# Minibinder mutations against a calcium-binding protein from Cytophagales

The target is a calcium-binding protein from Cytophagales.

Target sequence: MLSEEEIEQKIYDEIIVDCYDELEASAGWYNYLEENLLFPFKATAQLKKRAGSTELQEVEILGLASRPEDFTGKDFNLQMQSGDYIFPVAYSQLSNLRASPETLEAFTVWDYWVRK

Starting binder sequence: SRQEQLERRTAERVNELIETPLLQEFFRAAGNGSDKDLDAFFLALTNYIEQGNEGGVISHVESFARSAGPRVTQPLVDAVKAEAVEVYREARAQ

Co-folded model of the target and the binder:
């Protein structure tokens, strides 16, 4: 389990080192997550419906859906599979991640960063 | 809250977009008019808008069209992208 000091060192000395703007930092996050998230893994997805209800569904997460420039905010998208359908879901809509320790650590580092 | 207001406006405007004749033509041409297809489109678009990701809105329309094959013309795709960007901008105003 990483300490806050270890997480900050990873962020500032590795993930966004030498970044001078938001887009460079976003690409740094993309590279880190792309290298350290191990797919597939299972999760519970909170799916908003057009009618206003929300449905909880067990899904497989297959990869990143967001692009290198898409990590400037507090959320990003992952490709999920539900039956025969594959489409993007927001990371913030996932819970109960059943993933490798490496994947969970990478998410912990991201969570620390967006929490401030 | 401001976030809840954004979520409510986003859902409302995306639902309105889906019901327009333009979007109905788009889904019909793509062969992707099932309730599950529309809910997937709704989810992805609302997520990109709430994330402030205009490029994601555009790329998702392109990806949705690509999965439909050649029946969807480029002018139709371009029109849908333009309307989706307007929905993005309207939802994020204020």
């Amino acid at each position: 389990m990483l300490s806050e000091e270890e997480i900050e060192q990873k962020i500032y000395d590795e993930i966004i080192v030498d970044c001078y703007d938001e887009l460079e930092a976003s690409a740094g996050w993309y590279n880190y997550l792309e290298e350290n998230l191990l797919f597939p893994f299972k999760a519970t997805a909170q799916l908003k419906k057009r009618a206003g209800s929300t449905e909880l569904q067990e899904v497989e997460i297959l990869g990143l859906a967001s692009r290198p420039e898409d990590f400037t905010g507090k959320d990003f998208n992952l490709q999920m599979q539900s039956g025969d359908y594959i489409f993007p879901v927001a990371y913030s809509q996932l819970s109960n991640l059943r993933a490798s320790p490496e994947t969970l650590e990478a998410f912990t580092v991201w969570d620390y960063w967006v929490r401030k | 809250s401001r976030q809840e207001q954004l979520e409510r406006r986003t859902a409302e405007r995306v639902n309105e977009l889906i019901e327009t004749p333009l979007l109905q033509e788009f889904f019909r041409a793509a062969g992707n008019g099932s309730d599950k297809d529309l809910d997937a489109f709704f989810l992805a678009l609302t997520n990109y808008i709430e994330q402030g990701n205009e490029g994601g809105v555009i790329s998702h329309v392109e990806s949705f069209a690509r999965s439909a094959g050649p029946r969807v013309t480029q002018p139709l795709v371009d029109a849908v992208k333009a309307e989706a960007v307007e929905v993005y901008r309207e939802a994020r105003a204020q």

Nothing here has been measured: every structure and every effect on binding is a prediction.

## Step 1: Gln51→Ser

Gln51, in the binder's third helix, rests against target Asp75 and hydrogen-bonds to target Asn77. With serine in its place, predicted affinity is much lower, and the starting design remains the parent sequence, the best so far and the basis for the next mutation. Ser51 keeps the hydrogen bond but loses the Asp75 contact, and several distant contacts with target Arg50 also disappear. Glutamine's length and shape may matter beyond the bond itself.

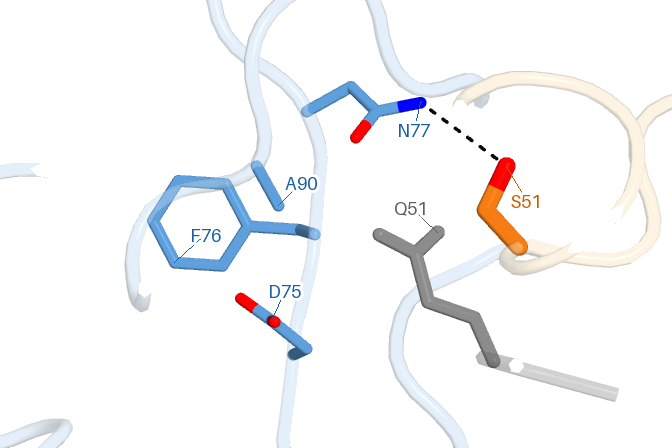
Gln51→Ser beside target Asp75 and Asn77, with the old side chain in gray, the new one in orange and target residues in blue. In every panel, a dashed line is a polar contact in that particular model; some don't hold up in repeat predictions, and the text doesn't count them.

## Step 2: Leu38→Pro

Proline replaces Leu38, a helix 3 residue that lies against target Arg50. Computed binding goes down, so leucine stays. Pro38 only grazes the arginine, which loses its bonds to binder Asp35 and gains a salt bridge to binder Glu19. Proline lacks a backbone amide hydrogen and restricts the chain, so it probably distorts this part of the helix.

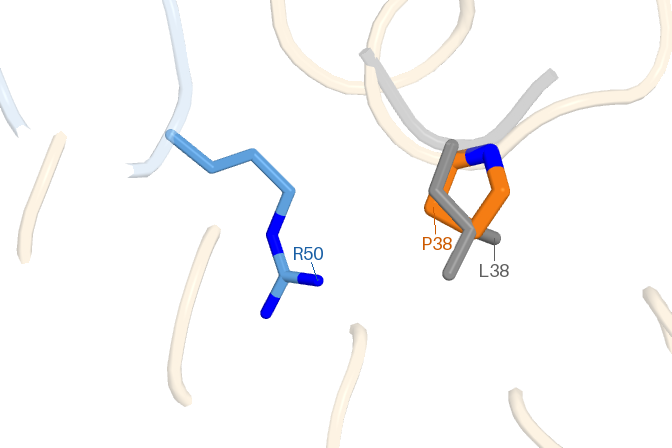
Leu38→Pro next to target Arg50.

## Step 3: Asn15→Tyr/Phe42→Lys

Binder Asn15, in helix 1, hydrogen-bonds to the backbone of target Arg50, while Phe42 in helix 3 lies across target Lys48, Lys49 and Arg50. Changing them to tyrosine and lysine has a strongly negative predicted effect, and neither is kept. The variant cannot be placed reliably on the target, so its contacts are unknown. A lysine facing this positive stretch could be repelled, although the bulky tyrosine may also contribute.

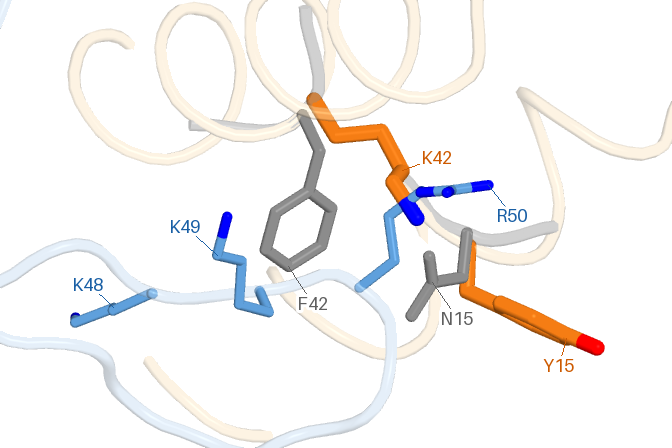
Asn15→Tyr/Phe42→Lys laid onto the earlier design's pose, with target Lys48, Lys49 and Arg50.

## Step 4: Leu43→Asn

Leu43 in helix 3 touches target Leu47, Lys48 and Phe87, and here becomes the similarly sized but polar asparagine. The variant outperforms the parent sequence in silico and replaces it. Asn43 still touches Leu47 and hydrogen-bonds to target Gln93 and the Lys48 backbone, while binder Thr46 and Asn47 gain bonds to Lys48. The amide likely satisfies polar groups along this target strand that leucine can only cover.

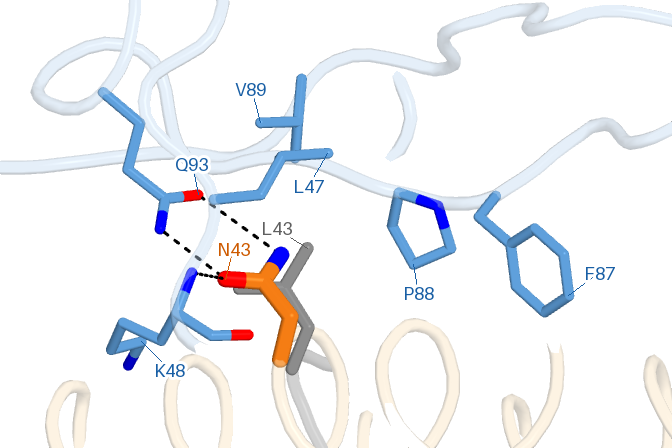
Leu43→Asn among target Leu47, Lys48, Phe87 and Gln93.

## Step 5: Asp39→Gln/Tyr48→Arg

Both mutations fall in helix 3. Asp39 touches target Lys49 and holds target Arg50 through a salt bridge and a bond to its backbone, and Tyr48 rests on target Asn77 and Pro88. Computed binding goes down sharply, and the pair is dropped. Gln39 bonds to the backbone of target Lys48 and Arg50 but cannot form a salt bridge, and Arg48 makes only glancing contact. Losing an acid beside a basic patch is a plausible cost, though the two effects cannot be separated.

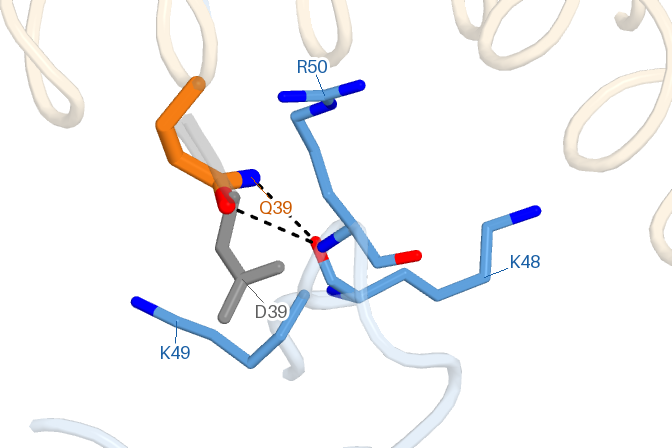
Asp39→Gln facing target Lys48, Lys49 and Arg50.

## Step 6: Asn47→Thr

Asn47 in helix 3 hydrogen-bonds to both Lys48 and Gln93 of the target. Threonine here is expected to reduce affinity and is not adopted. Thr47 retains only the bond to Lys48, which suggests that its short, branched side chain cannot span both partners as the amide does.

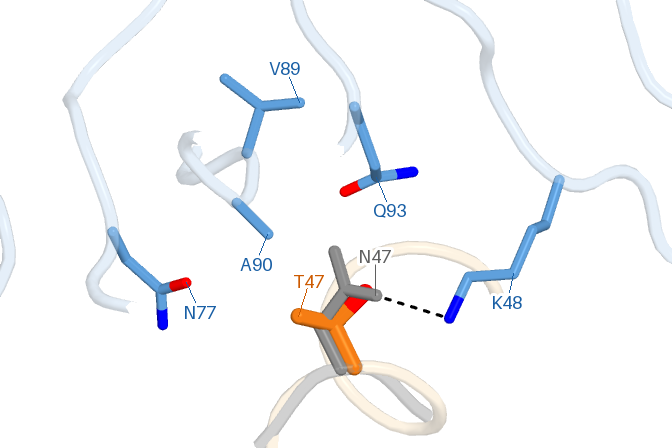
Asn47→Thr with target Lys48, Ala90 and Gln93.

## Step 7: Asp39→Leu/Asn43→Ser

This step changes binder Asp39, which pairs with target Arg50, and binder Asn43, which links the target's Lys48 backbone to Gln93. Predicted affinity is far lower, and the parent sequence stands. Leu39 lies against target Leu47, Lys49 and Glu55 without bonding to Arg50, while Ser43 reaches Gln93 but not the Lys48 backbone. The new nonpolar contact apparently cannot make up for polar bonds lost at both positions.

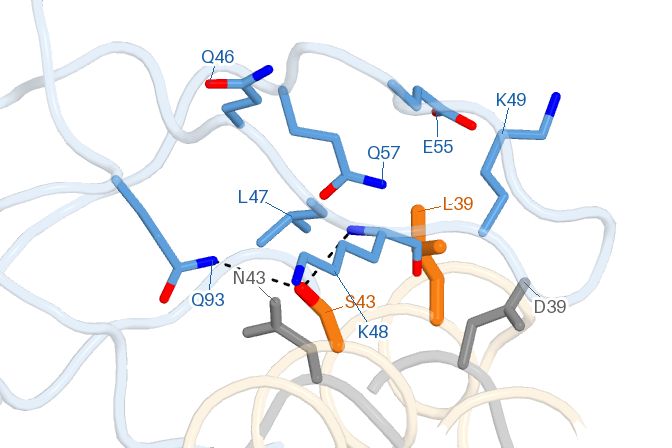
Asp39→Leu/Asn43→Ser near target Leu47, Lys48, Lys49, Glu55 and Gln93.

## Step 8: Asp37→Tyr/Ser67→Gln

Asp37 in helix 3 touches and hydrogen-bonds to target Tyr85, whereas Ser67 in helix 4 has no consistent partner on the target. The predicted effect of tyrosine and glutamine is positive, and both enter the parent sequence. Tyr37 lies against target Tyr85 and Phe87 and bonds to the backbone of target Asp84. Gln67 touches target Tyr85 and Ile86 and bonds to the latter's backbone. Either or both may help by extending the interface along this aromatic strand.

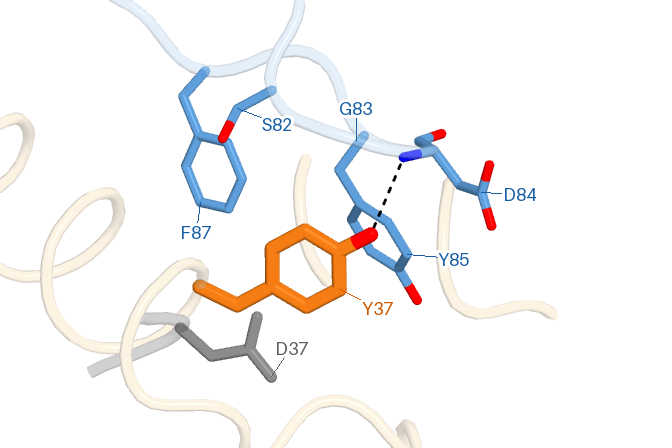
Asp37→Tyr beside target Asp84, Tyr85 and Phe87.

## Step 9: Ala44→Thr/Gln67→Phe

Threonine replaces Ala44, which sits in helix 3 against target Pro88, and phenylalanine replaces Gln67, which bonds to the backbone of target Ile86. The variant underperforms in silico and is set aside. The binder shifts on the target, with Thr44 bonding to the Pro88 backbone and Phe67 touching target Ala65, Gln79, Ile86 and Pro88. Crowding at position 44 or the lost backbone bond at 67 could be responsible.

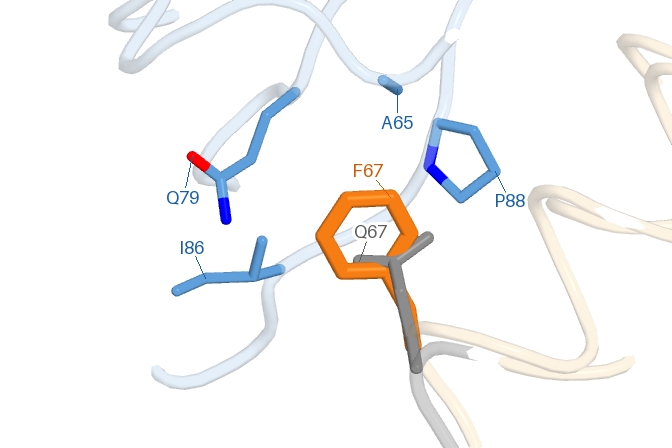
Gln67→Phe with target Ala65, Gln79, Ile86 and Pro88, the old binder laid onto the new pose.

## Step 10: Gln51→Tyr

Binder Gln51, whose contact is now just the hydrogen bond to target Asn77, becomes tyrosine. Computed binding goes down, and glutamine is retained. Tyr51 also bonds to Asn77, so the contacts do not explain the decline. As with serine, keeping that bond is not enough.

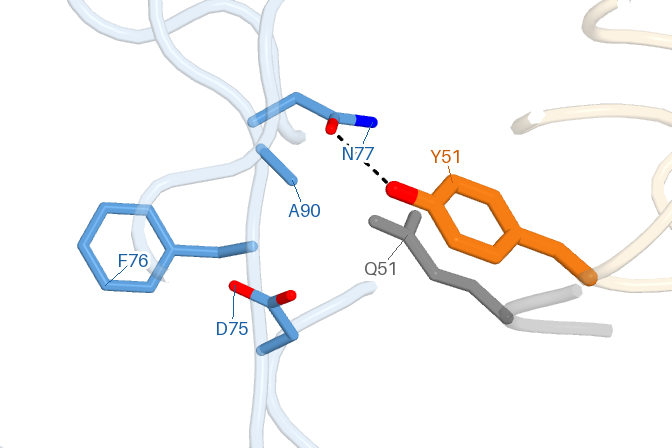
Gln51→Tyr near target Asp75, Phe76 and Asn77.

## Step 11: Thr46→Ser/Tyr48→Leu

In helix 3, Thr46 hydrogen-bonds to target Lys48 and Tyr48 covers target Asn77 and Pro88. With the smaller serine and leucine, predicted affinity is about the same, and the parent sequence is unchanged. Ser46 and Leu48 merely brush Lys48 and Asn77, respectively, while binder Asn47 gains contact with target Ala90. The original contacts seem to contribute little, unless the new one offsets their loss.

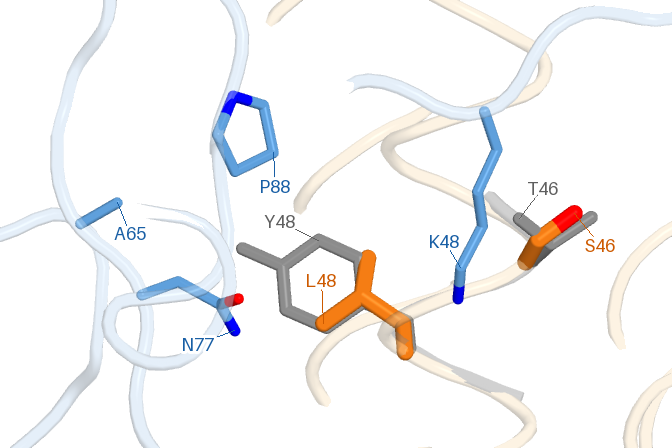
Thr46→Ser/Tyr48→Leu with target Lys48, Asn77 and Pro88.

## Step 12: Phe42→Gln

Binder Phe42, spanning target Lys48, Lys49 and Arg50, is now mutated alone. Glutamine is expected to reduce affinity greatly and is rejected. Gln42 touches only Arg50, while binder Asp39 loses its salt bridge and comes close to the like-charged target Glu55. The ring probably provides a broad surface for the hydrocarbon stems of the basic side chains, a reading that also fits step 3.

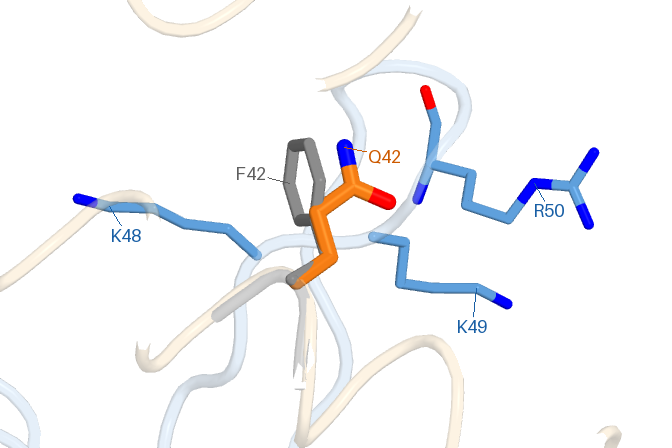
Phe42→Gln against target Lys48, Lys49 and Arg50.

## Step 13: Asn32→Met/Phe64→Leu

Asn32, in a binder loop, touches and hydrogen-bonds to target Tyr85, and Phe64 in helix 4 contacts target Tyr85 and Phe87. With methionine and leucine, computed binding goes up, and both are carried forward. Met32 lies against both rings, Leu64 keeps the Phe87 contact, and the backbone of binder Ala30 gains a bond to Tyr85. The nonpolar pair may fit more closely around the rings, though neither mutation can be credited alone.

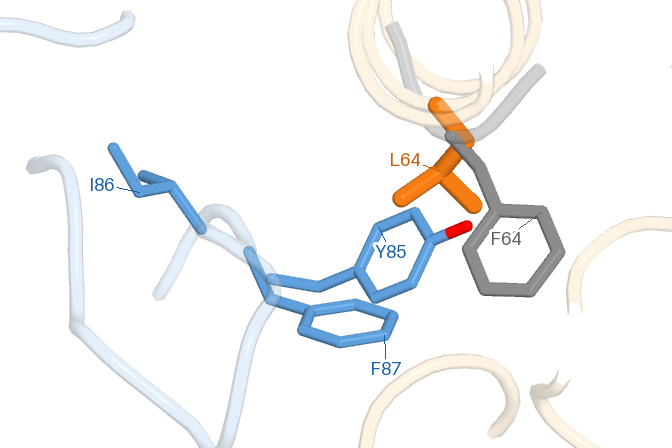
Phe64→Leu beside target Tyr85, Ile86 and Phe87.

## Step 14: Asp35→Lys

Asp35, early in helix 3, forms a salt bridge with target Arg50, and lysine reverses its charge. The predicted effect is roughly neutral, so the parent sequence keeps aspartate. Lys35 makes no stable target contact. Arg50 also loses its contact with binder Leu38 and its salt bridge to Asp39, but gains bonds to binder Asn15 and Glu19. The flexible arginine appears to compensate by changing partners.

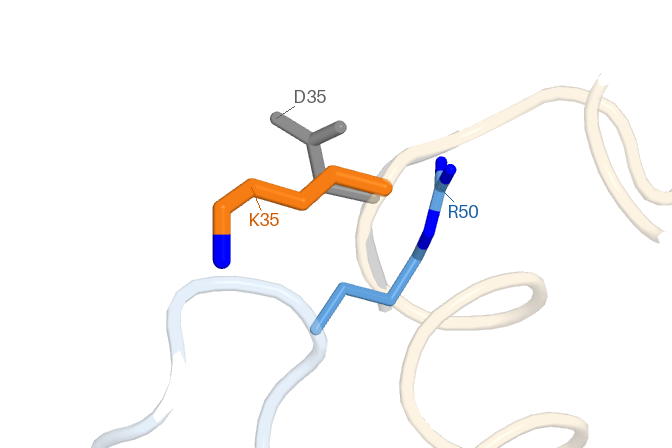
Asp35→Lys near target Arg50.

## Step 15: Asn47→Trp/Tyr48→Trp

Tryptophans replace binder Asn47, which bonds to target Lys48 and Gln93, and binder Tyr48, which rests on target Asn77 and Pro88. The variant underperforms in silico and is not kept. Trp47 bonds to target Asp75 and touches Phe76, Asn77 and Ala90, while Trp48 meets target Asp70 and Asn77. The original bonds at position 47 vanish, as does the one from binder Gln51 to Asn77, and these losses may outweigh the added surface.

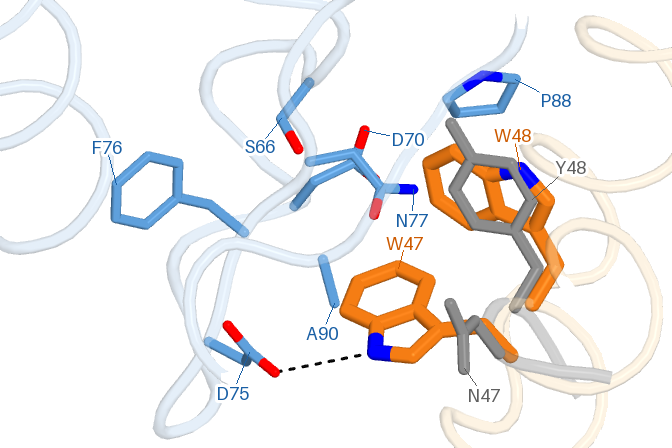
Asn47→Trp/Tyr48→Trp among target Asp70, Asp75, Phe76, Asn77 and Ala90.

## Step 16: Asn43→Thr

Binder Asn43 touches target Leu47 and Lys48 and bonds to both the Lys48 backbone and Gln93. With threonine, predicted affinity is lower, so asparagine stays. Thr43 keeps the Lys48 contacts but loses Leu47 and Gln93, the reverse of serine in step 7. Of the residues tried, only asparagine makes both bonds, which likely explains its advantage.

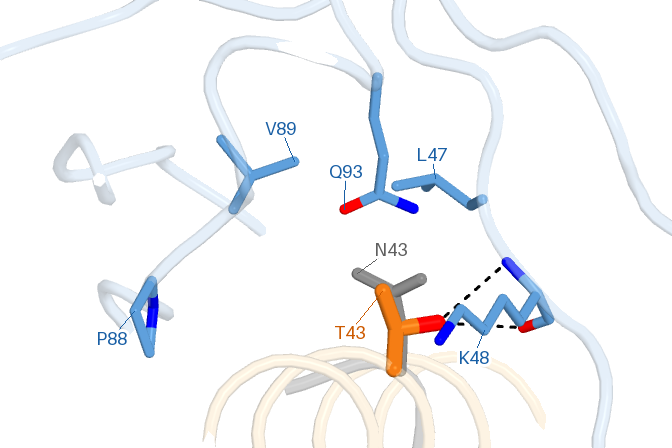
Asn43→Thr with target Leu47, Lys48 and Gln93.

## Step 17: Tyr48→His

Binder Tyr48, lying on target Asn77 and Pro88, is exchanged for histidine. Computed binding is essentially level, and tyrosine remains. His48 hydrogen-bonds to Asn77 and still touches Pro88, so the smaller ring seems to do comparable work.

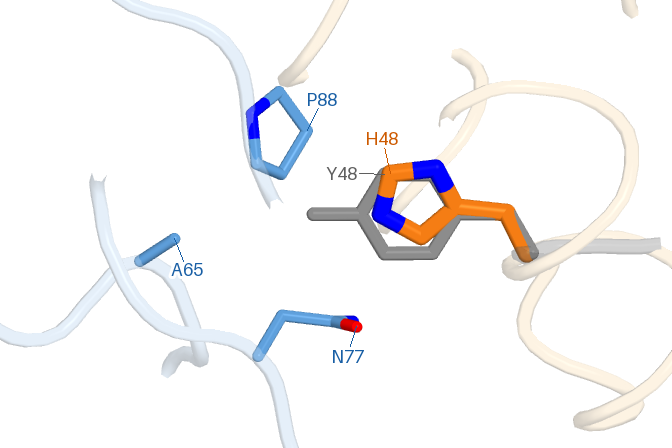
Tyr48→His beside target Ala65, Asn77 and Pro88.

## Step 18: His60→Asn/Arg71→Asp

His60 in helix 4 touches target Phe87 and Pro88, and Arg71, in the following binder loop, hydrogen-bonds to target Tyr85. The variant with asparagine and aspartate performs about as well in silico as the parent sequence, which is retained. Asn60 touches only Pro88, and Asp71 has no lasting target contact. The lost interactions are probably secondary.

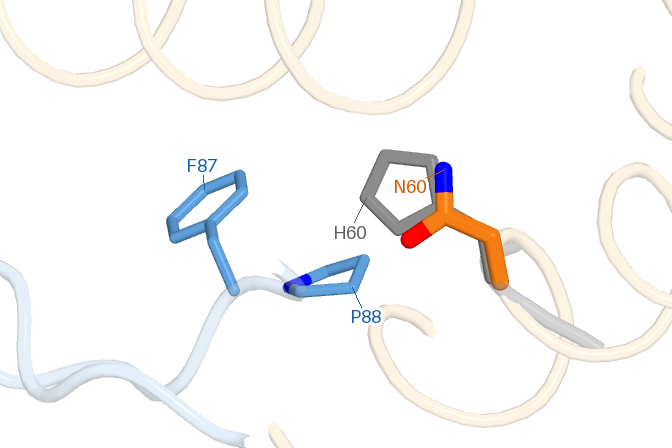
His60→Asn near target Phe87 and Pro88.

## The design with Asn32→Met/Asp37→Tyr/Leu43→Asn/Phe64→Leu/Ser67→Gln

The best design of the series combines the mutations of steps 4, 8 and 13. Its predicted affinity is far higher than that of the starting binder, and its interface is modelled with confidence.

Final binder sequence: SRQEQLERRTAERVNELIETPLLQEFFRAAGMGSDKYLDAFFNALTNYIEQGNEGGVISHVESLARQAGPRVTQPLVDAVKAEAVEVYREARAQ

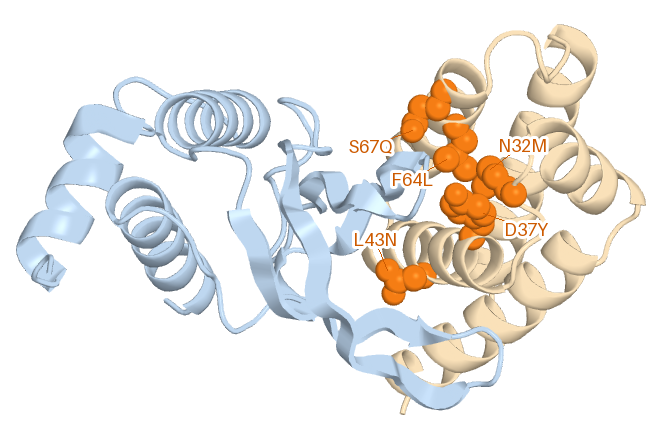
The whole final complex, with the target in pale blue, the binder in pale orange and side chains that differ from the start as orange spheres.

## What the target wants from a binder

The predictions favor an interface carried by binder helix 3. Against the target's basic stretch from Lys48 to Arg50, they favor an aromatic ring at position 42 and probably an acid at 39, although Asp39 is only ever changed alongside another residue. Amides are preferred farther along the helix: Asn43 and Asn47 each connect target Lys48 with Gln93, and Gln51 meets target Asn77.

Around target Tyr85 and Phe87, the predictions favor nonpolar contact combined with hydrogen bonds to the target's backbone. Binder Tyr37 with Gln67, and Met32 with Leu64, supply these between them, with the evidence applying to each pair as a whole. Binder positions 35, 46, 48, 60 and 71 tolerate at least some changes with little predicted effect.

The changes to avoid, by these predictions, are proline at 38, a polar replacement for Phe42, and hydroxyl-bearing residues in place of the amides at 43, 47 and 51. Added bulk at 44 and 67 together, or at 47 and 48 together, is also disfavored: in these models, touching more of the target does not repay the loss of well-placed hydrogen bonds.